Scientist: What surface does this nanobody cover on its target, the ribosomal processing cysteine protease Prp from Caldicellulosiruptor? Here are the sequences.

Target: MIEATFLKSRKKGYYKITVKGHSHFAPKGKDIVCSAVSSIVLANVNGCIEILKAEHLLEQKEGYLEFEVLNNNEEVTKGCSLLLQTACLALKEIESQYPKYVKVEVKEDEANI

Starting nanobody: QVQLQESGGGLVQAGDSLRLSCAASGRISSDAAMGWFRQAPGKEREFVAASFRKNFYADSVKGRFTISRNNAKNTVYLQMNSLKPEDTAVYYCVAAESKSISLTKLEKQVDYWGQGTQVTVSS

Structure prediction before any mutation:
């Protein structure tokens, strides 16, 4: 199962995504669920990094991705929130169609008042 | 203008512990990443550990090595426990001033490299 967790706060909007695990829908190289999730996540993360030039932390390895938007100006912060919300919307659609293989969670960070 | 000075390398036996220290001389941001790379004979240089907002470890050292940092002294430490012969390498202290860290690209983001300290673990 792939578990995607988004973190949001009042100050930053959506600012962090963690993606863990494997869908196990099909063998490696044939897993359309894994491919769809990876494409959605990386497109939006790269939009933050390469288009918006966001200050960020990225950790990426087999079966794990963590991306966090750090301290940025208001314009970049709002743009990254939009991209992460877009990723969240798309992943929830995949979760709806493949509920045994994808789980999406959104958490609010209380520390960012 | 920043120089990294490593200390604490040496020869130890398998199962021993060793603590590396690295002090930065000159001005470096308290937000900068500091950490360690290593290079074994005949191998590519590889990431070991870094401190940037949180601590990161290569899978090969996780649970055995601990990075710590004193921002007031611009010093980073590497506590190496349960050392194995495969930990034998030159250990390089590194610092990166970037406000953004991508661990898979960290080697290219490094602004300052230490000269390295030899760690040799005999069986």
């Amino acid at each position: 199962m792939i578990e995607a967790t988004f973190l949001k706060s009042r100050k930053k909007g959506y600012y962090k995504i963690t993606v863990k695990g494997h869908s196990h829908f099909a063998p490696k190289g044939k897993d359309i669920v894994c491919s769809a999730v990876s494409s959605i996540v990386l497109a939006n993360v790269n939009g933050c990094i390469e288009i918006l030039k966001a200050e960020h932390l990225l950790e990426q390895k087999e079966g794990y991705l963590e991306f966090e938007v750090l301290n940025n100006n208001e314009e970049v912060t709002k743009g990254c929130s939009l991209l992460l919300q877009t990723a969240c919307l798309a992943l929830k659609e995949i979760e709806s169609q493949y509920p045994k293989y994808v789980k999406v969670e959104v958490k609010e960070d209380e520390a960012n008042i | 203008q920043v120089q990294l000075q490593e200390s604490g390398g040496g020869l130890v036996q398998a199962g021993d512990s060793l603590r590396l220290s690295c002090a930065a001389s000159g001005r470096i941001s308290s937000d900068a990443a500091m950490g360690w790379f290593r290079q074994a004979p005949g191998k590519e240089r590889e990431f070991v550990a870094a401190s940037f907002r949180k601590n990161f470890y290569a899978d090969s050292v996780k649970g055995r090595f601990t990075i710590s940092r004193n921002n007031a002294k611009n010093t980073v430490y590497l506590q190496m426990n349960s050392l194995k012969p495969e930990d034998t390498a030159v250990y390089y202290c590194v610092a990166a001033e970037s406000k953004s860290i991508s661990l898979t690209k960290l080697e290219k983001q490094v602004d300052y490299w230490g000269q390295g300290t030899q760690v040799t673990v005999s069986s």

Colleague: It covers an exposed strand, target H56 to Q60, and neighbouring residues including E55 and L70. The binder's CDR3 pairs backbone to backbone with that strand, while CDR2 lies against target L57 and L70. Numbering is sequential along each chain, without an antibody scheme. Every structure and binding outcome here is a computed prediction, with nothing measured.

Scientist: Take the binder mutations D31N/I101L. D31 in CDR1 has no steady contact, and I101 in CDR3 makes backbone hydrogen bonds with target H56 and L58.

Colleague: Predicted affinity is higher, and this becomes the running best. L101 keeps those bonds and adds packing against target L57, perhaps because leucine branches farther from the backbone. N31 makes no steady contact, though it could contribute indirectly.

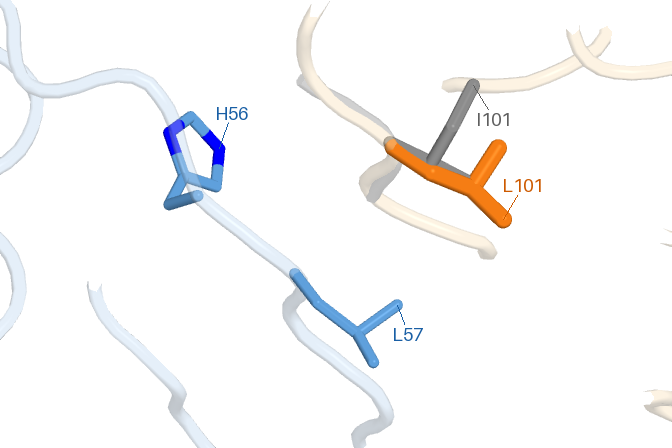
I101L beside target H56 and L57, with the old side chain gray, the new one orange and target residues blue. Here and below, any dashes link polar atoms that lie close in one sampled model; the description keeps to bonds found in a majority of the models.

Scientist: What about R53Y/F56G in CDR2? R53 rests on target L70, and F56 on target L57 and E59.

Colleague: Predicted affinity decreases sharply, and no reliable pose emerges. Glycine removes the ring covering a hydrophobic patch, a plausible cost, although the tyrosine may also matter.

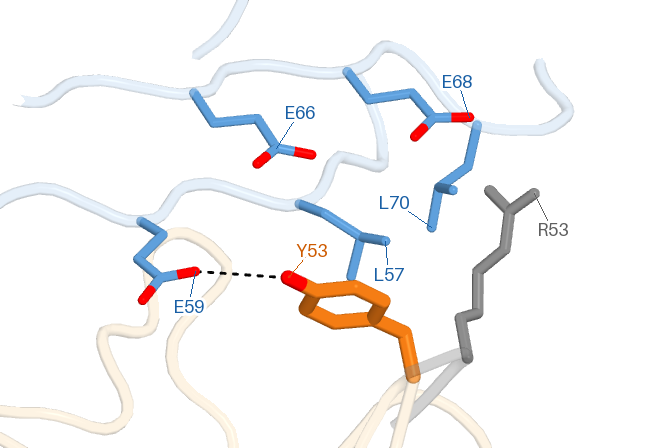
R53Y with target L57, E59, E66, E68 and L70.

Scientist: And R53K/K99G/L101I/E107D? R53 meets target L70 and L101 meets target L57. In CDR3, K99 forms a salt bridge with target E55, while E107 has no steady partner.

Colleague: This variant is predicted to bind more weakly, with an uncertain placement. Reverting to isoleucine may give up the L57 packing, but four changes obscure the cause.

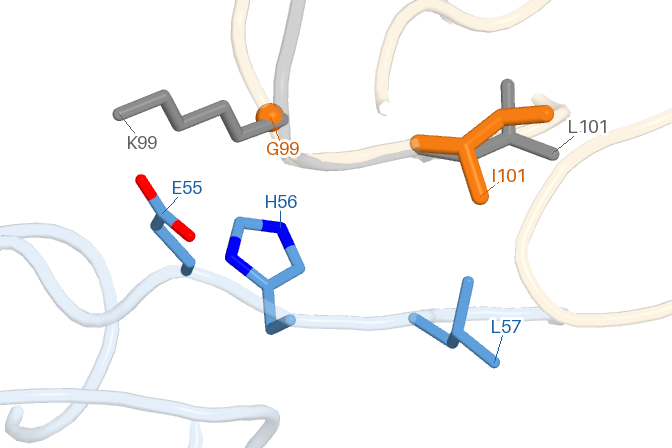
L101I and K99G with target E55, H56 and L57.

Scientist: How does K99S/L101Q fare, replacing the side chains against target E55 and L57?

Colleague: Its predicted affinity is much lower, and the model cannot settle on a pose. Serine cannot make the salt bridge, and glutamine puts a polar amide beside a leucine, which may be the poorer match.

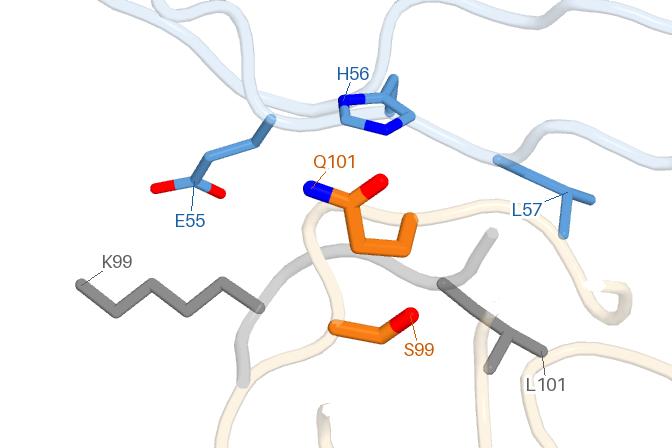
L101Q and K99S laid onto the earlier design's pose, with target E55, H56 and L57.

Scientist: Consider K99N/L103K. K99 pairs with target E55, while L103 bonds to the backbone of target L58 and leans on E59.

Colleague: Predicted affinity decreases steeply, leaving no trustworthy complex. Lysine near a glutamate sounds attractive, but position 103 may need a nonpolar side chain to sit along the strand. The loss of K99 confounds that reading.

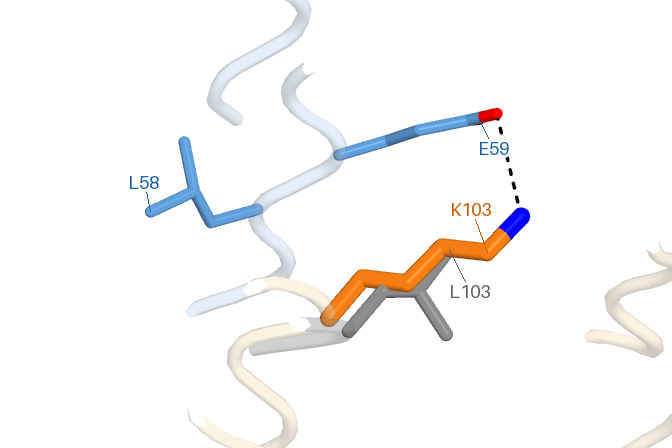
L103K with target L58 and E59.

Scientist: Staying in CDR3, what of S100V/T104F? S100 hydrogen-bonds to the backbone of target H56, and T104 only grazes target Q60.

Colleague: The variant is predicted to bind far more weakly, and its position is unresolved. Both mutations trade a small hydroxyl-bearing residue for a hydrophobic one, possibly losing the bond to H56 and crowding the strand.

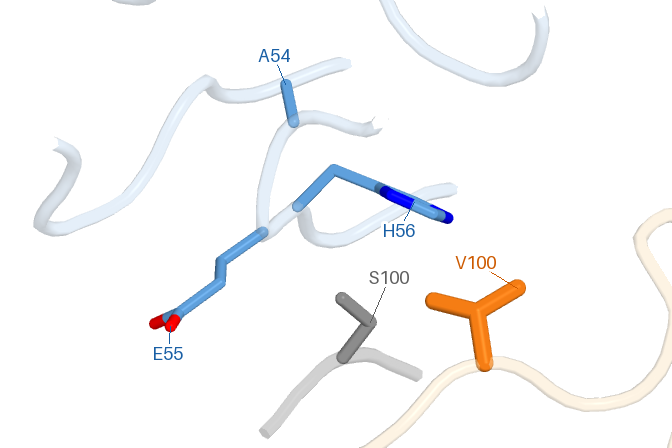
S100V laid onto the earlier design's pose, with target A54, E55 and H56.

Scientist: What does R53K/L101I do alone, at the contacts with target L70 and L57?

Colleague: Predicted affinity is lower, without a dependable pose. So the earlier four-mutation variant needs neither K99G nor E107D to explain its decline. Even conservative swaps may loosen packing on these leucines.

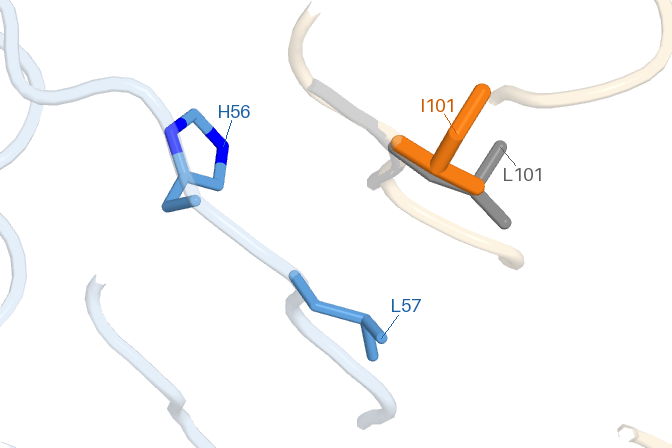
L101I with target H56 and L57.

Scientist: And R53L/L101Y, at those same contacts with target L70 and L57?

Colleague: Here predicted affinity is far lower, and no arrangement is convincing. Hydrophobic character alone seems insufficient; a tyrosine ring may be too bulky where the two backbones pair.

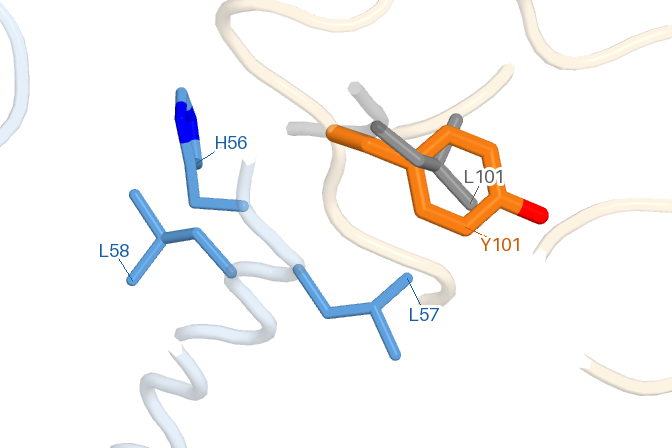
L101Y with target H56, L57 and L58.

Scientist: Now R53K/K54R/A96S/L101I. R53 and L101 touch the target leucines, K54 in CDR2 forms a salt bridge with target E66, and A96 in CDR3 has no steady contact.

Colleague: Predicted affinity is about the same, so the running best stays. I101 loses the packing on target L57, and binder S102 its hydrogen bond to H56. However, K53 and R54 both reach L57, and R54 keeps the E66 bridge, despite nearing the like-charged target K16. K54R or A96S, or both, apparently offsets R53K/L101I, and the contacts point toward the arginine.

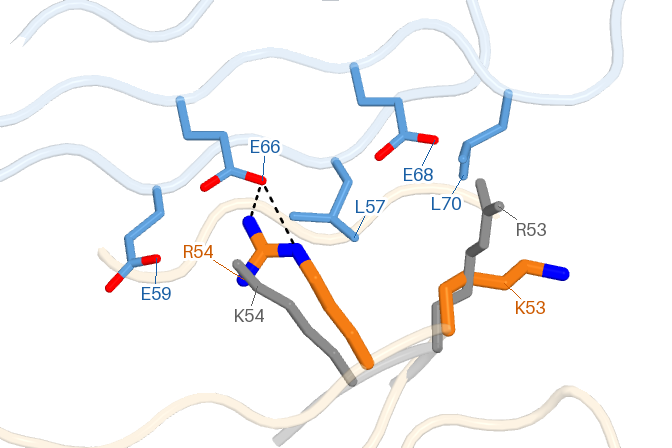
K54R and R53K with target L57, E59, E66, E68 and L70.

Scientist: What happens with R53K/D59E/S100D/K105F? R53 touches target L70 and S100 bonds to H56. D59 in CDR2 and K105 in CDR3 form salt bridges with target K61 and E50, respectively.

Colleague: It is predicted to bind much more weakly, with no clear pose. Phenylalanine cannot keep the E50 bridge, and aspartate at 100 brings negative charge toward target E55. Either could hurt.

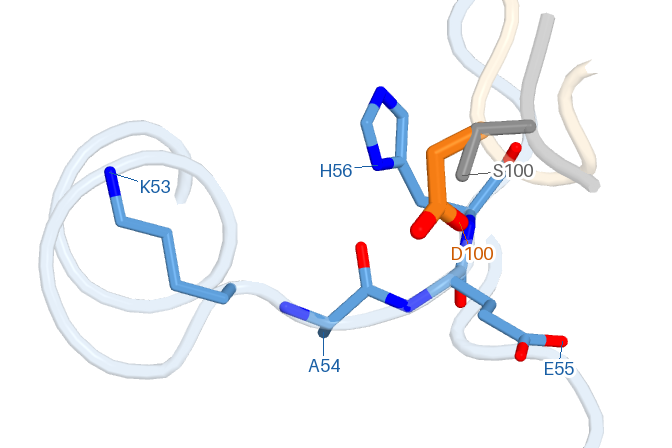
S100D laid onto the earlier design's pose, with target K53, A54, E55 and H56.

Scientist: How about K54Y/L103N? K54 pairs with target E66, and L103 lies along target L58 and E59.

Colleague: There is a large decrease in predicted affinity, and the docking is unreliable. The variant gives up both a positive charge facing an acid and a nonpolar strand contact, and their costs cannot be separated.

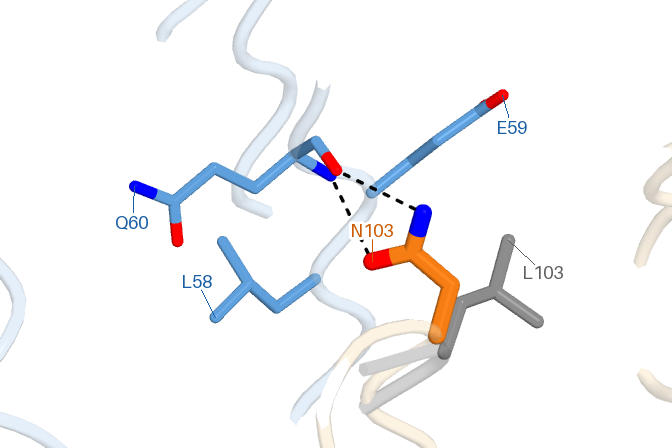
L103N with target L58, E59 and Q60.

Scientist: Then K99G/L103V, replacing the lysine paired with target E55 and the leucine against target E59?

Colleague: Predicted affinity increases, making this the running best. V103 retains the L58 backbone bond and E59 packing, and binder T104 now rests on target Q60. G99 only brushes target E55, H56 and L70, so the salt bridge is dispensable here. Valine's preference for strands may help, as may glycine's flexibility.

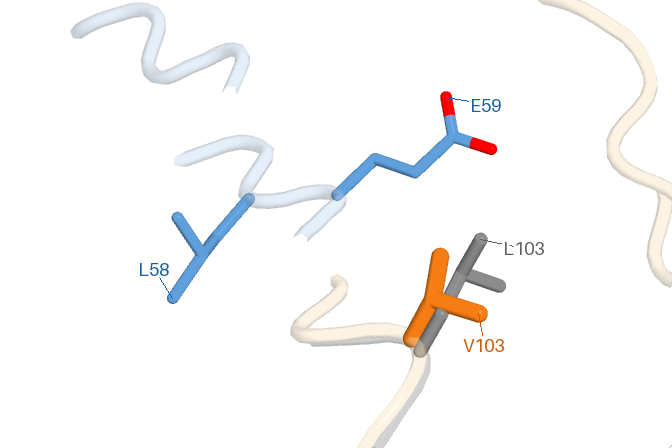
L103V with target L58 and E59.

Scientist: What about R53E/K54N/D59Q/S100K? The old residues contact target L70, E66, K61 and H56, in that order.

Colleague: Predicted affinity is much lower, and the binder finds no well-defined seat. Two salt bridges become impossible, glutamate enters an already acidic neighbourhood, and a long lysine replaces the serine bonded to H56. Any of these might contribute.

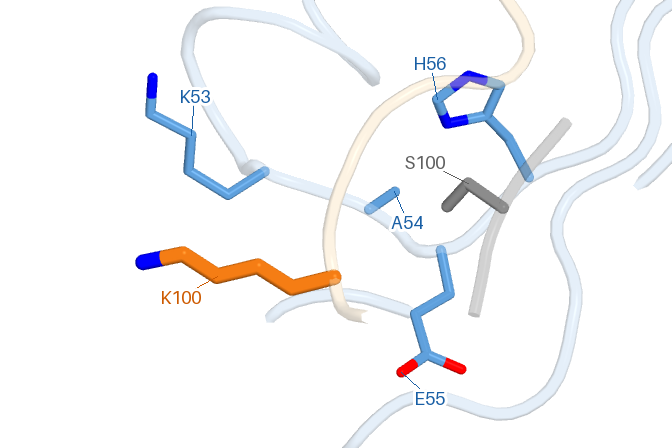
S100K laid onto the earlier design's pose, with target K53, A54, E55 and H56.

Scientist: And A33V/R53G/K54R/G99R? A33 in CDR1 has no steady contact, R53 rests on target L70, K54 pairs with E66, and G99 skims E55, H56 and L70.

Colleague: This variant is predicted to bind far more tightly and becomes the running best. The pose shifts. R99 hydrogen-bonds to the backbone of target I49 in a helix, packs against loop residues K53 and E55 despite K53's like charge, and pairs with the H56 backbone. R54 now bridges to target E68, still near K16. Binder N31 and F52 gain contacts with E55, while the D59 bridge to target K61 and F56 packing on E59 disappear. V33 has no steady contact, and G53 only grazes target L70 and N71. R99 looks like a new anchor, but no mutation is tested alone.

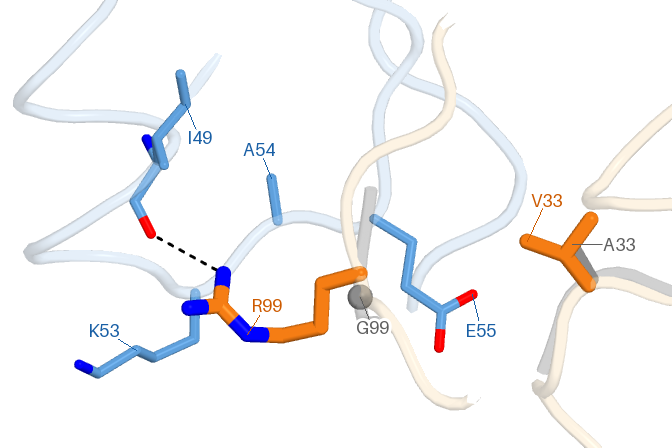
G99R and A33V, with the old binder laid onto the new pose, beside target I49, K53, A54 and E55.

Scientist: From there, how does R99N/S102I do? R99 reaches target I49, and S102 now hydrogen-bonds to target E59.

Colleague: Predicted affinity decreases greatly, with no credible pose. Asparagine is probably too short to reach the helix, and isoleucine has no hydroxyl to offer E59.

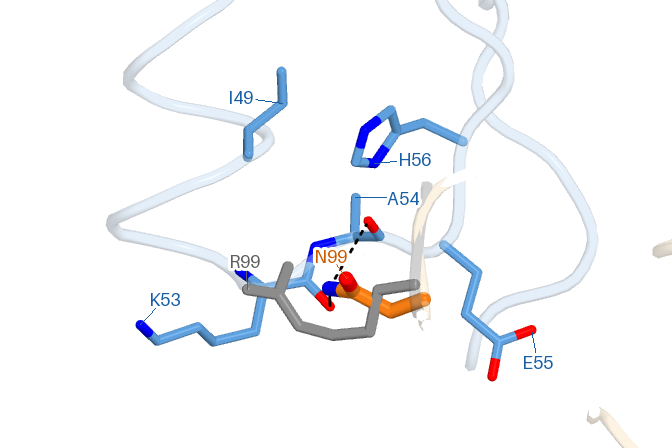
R99N with target I49, K53, A54, E55 and H56.

Scientist: What of G53A/R54H? G53 lightly touches target L70 and N71, and R54 pairs with E68.

Colleague: It is predicted to bind much more weakly, and its orientation is uncertain. Histidine is shorter and mostly uncharged, so it likely loses the bridge. The shifted pose may also leave little room for alanine.

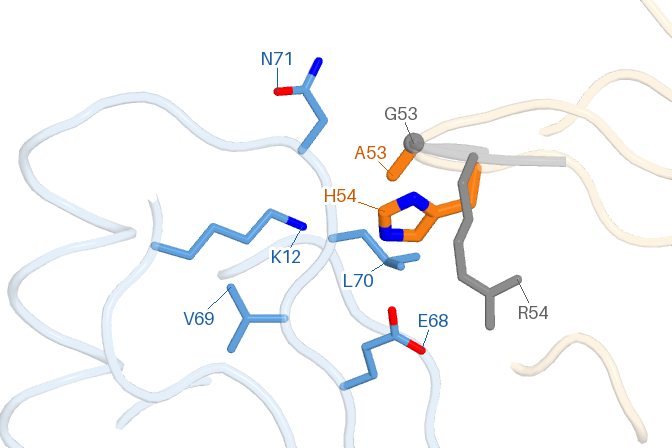
R54H and G53A laid onto the earlier design's pose, with target K12, E68, V69, L70 and N71.

Scientist: And V103E/T104R? The backbone of V103 and the side chain of T104 both hydrogen-bond to target E59.

Colleague: Predicted affinity is far lower, with no firm placement. Glutamate could repel E59, and arginine, though complementary in charge, may not reproduce threonine's short-range bond.

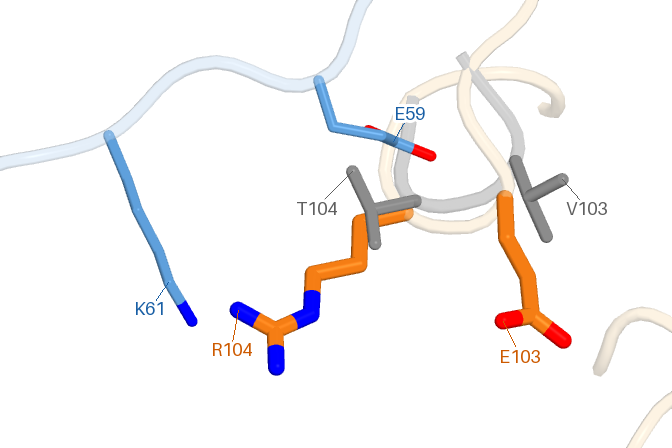
T104R and V103E laid onto the earlier design's pose, with target E59 and K61.

Scientist: Consider F52H/R54Y/R99M/S100N. F52 in CDR2 covers target E55 and L70, R54 pairs with E68, R99 reaches I49, and S100 bonds to H56.

Colleague: Predicted affinity decreases heavily, and no pose is dependable. Methionine has length but lacks arginine's hydrogen-bond donors, and tyrosine lacks its charge. With four contacts altered, the blame may be shared.

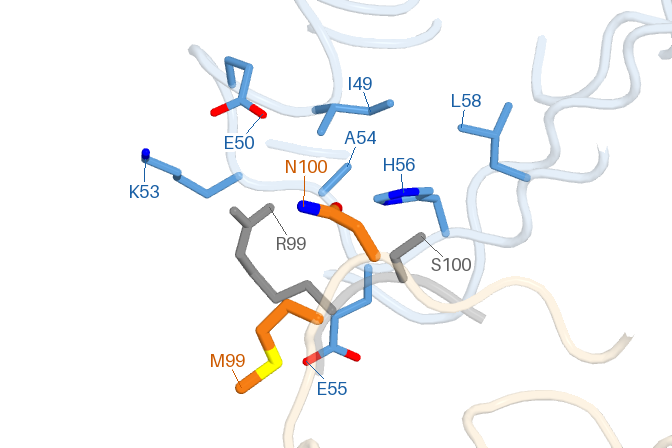
R99M and S100N laid onto the earlier design's pose, with target I49, E50, K53, A54, E55, H56 and L58.

Scientist: How about G53R/R99K/S100A/V103Y? The old residues meet target L70, I49, H56 and E59, respectively.

Colleague: The variant is predicted to bind far more weakly, again without a settled pose. Lysine keeps the charge but lacks arginine's broad hydrogen-bonding head, and alanine drops the hydroxyl. Added bulk at 53 and 103 could also interfere.

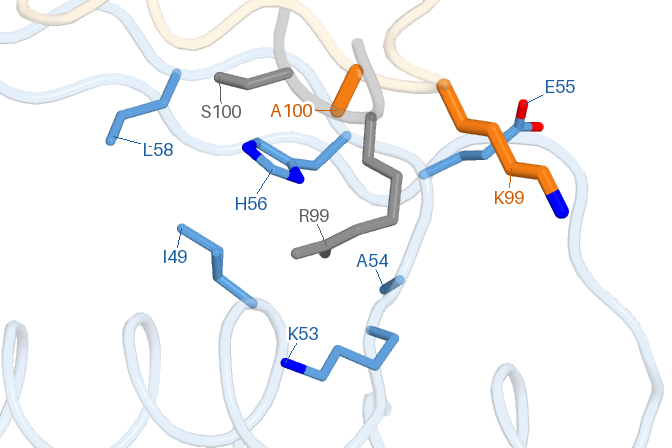
R99K and S100A with target I49, K53, A54, E55, H56 and L58.

Scientist: Which design comes out best overall?

Colleague: The one carrying D31N/A33V/R53G/K54R/K99R/I101L/L103V. Its predicted affinity is much higher than the starting design's, and its interface is modelled with confidence.

Its sequence: QVQLQESGGGLVQAGDSLRLSCAASGRISSNAVMGWFRQAPGKEREFVAASFGRNFYADSVKGRFTISRNNAKNTVYLQMNSLKPEDTAVYYCVAAESRSLSVTKLEKQVDYWGQGTQVTVSS

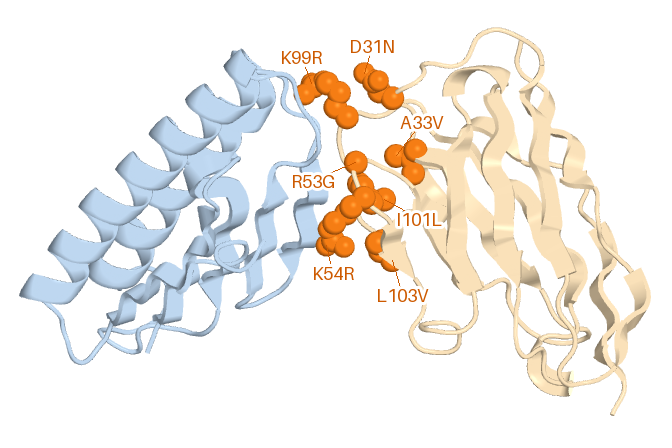
The whole final complex, target pale blue and binder pale orange, with side chains that differ from the start as orange spheres.

Scientist: So what does this target want from a binder?

Colleague: The predictions favor a CDR3 that pairs with the exposed strand, through the backbones of binder R99 and L101 against target H56 and L58. They favor arginine at 99 reaching target I49, serine at 100 for H56, and small hydroxyl-bearing residues at 102 and 104 for E59. Positions 101 and 103 suit aliphatic side chains, here leucine and valine. In CDR2, the favored arrangement has F52 and F56 covering the patch around target L57 and L70, glycine at 53, and a long positive side chain at 54 for E68. In CDR1, N31 adds a hydrogen bond to target E55.

They disfavor polar or aromatic residues at 101 and 103, replacing S100, and removing the charge at 54. Since every variant combines mutations, these preferences are inferences from combinations.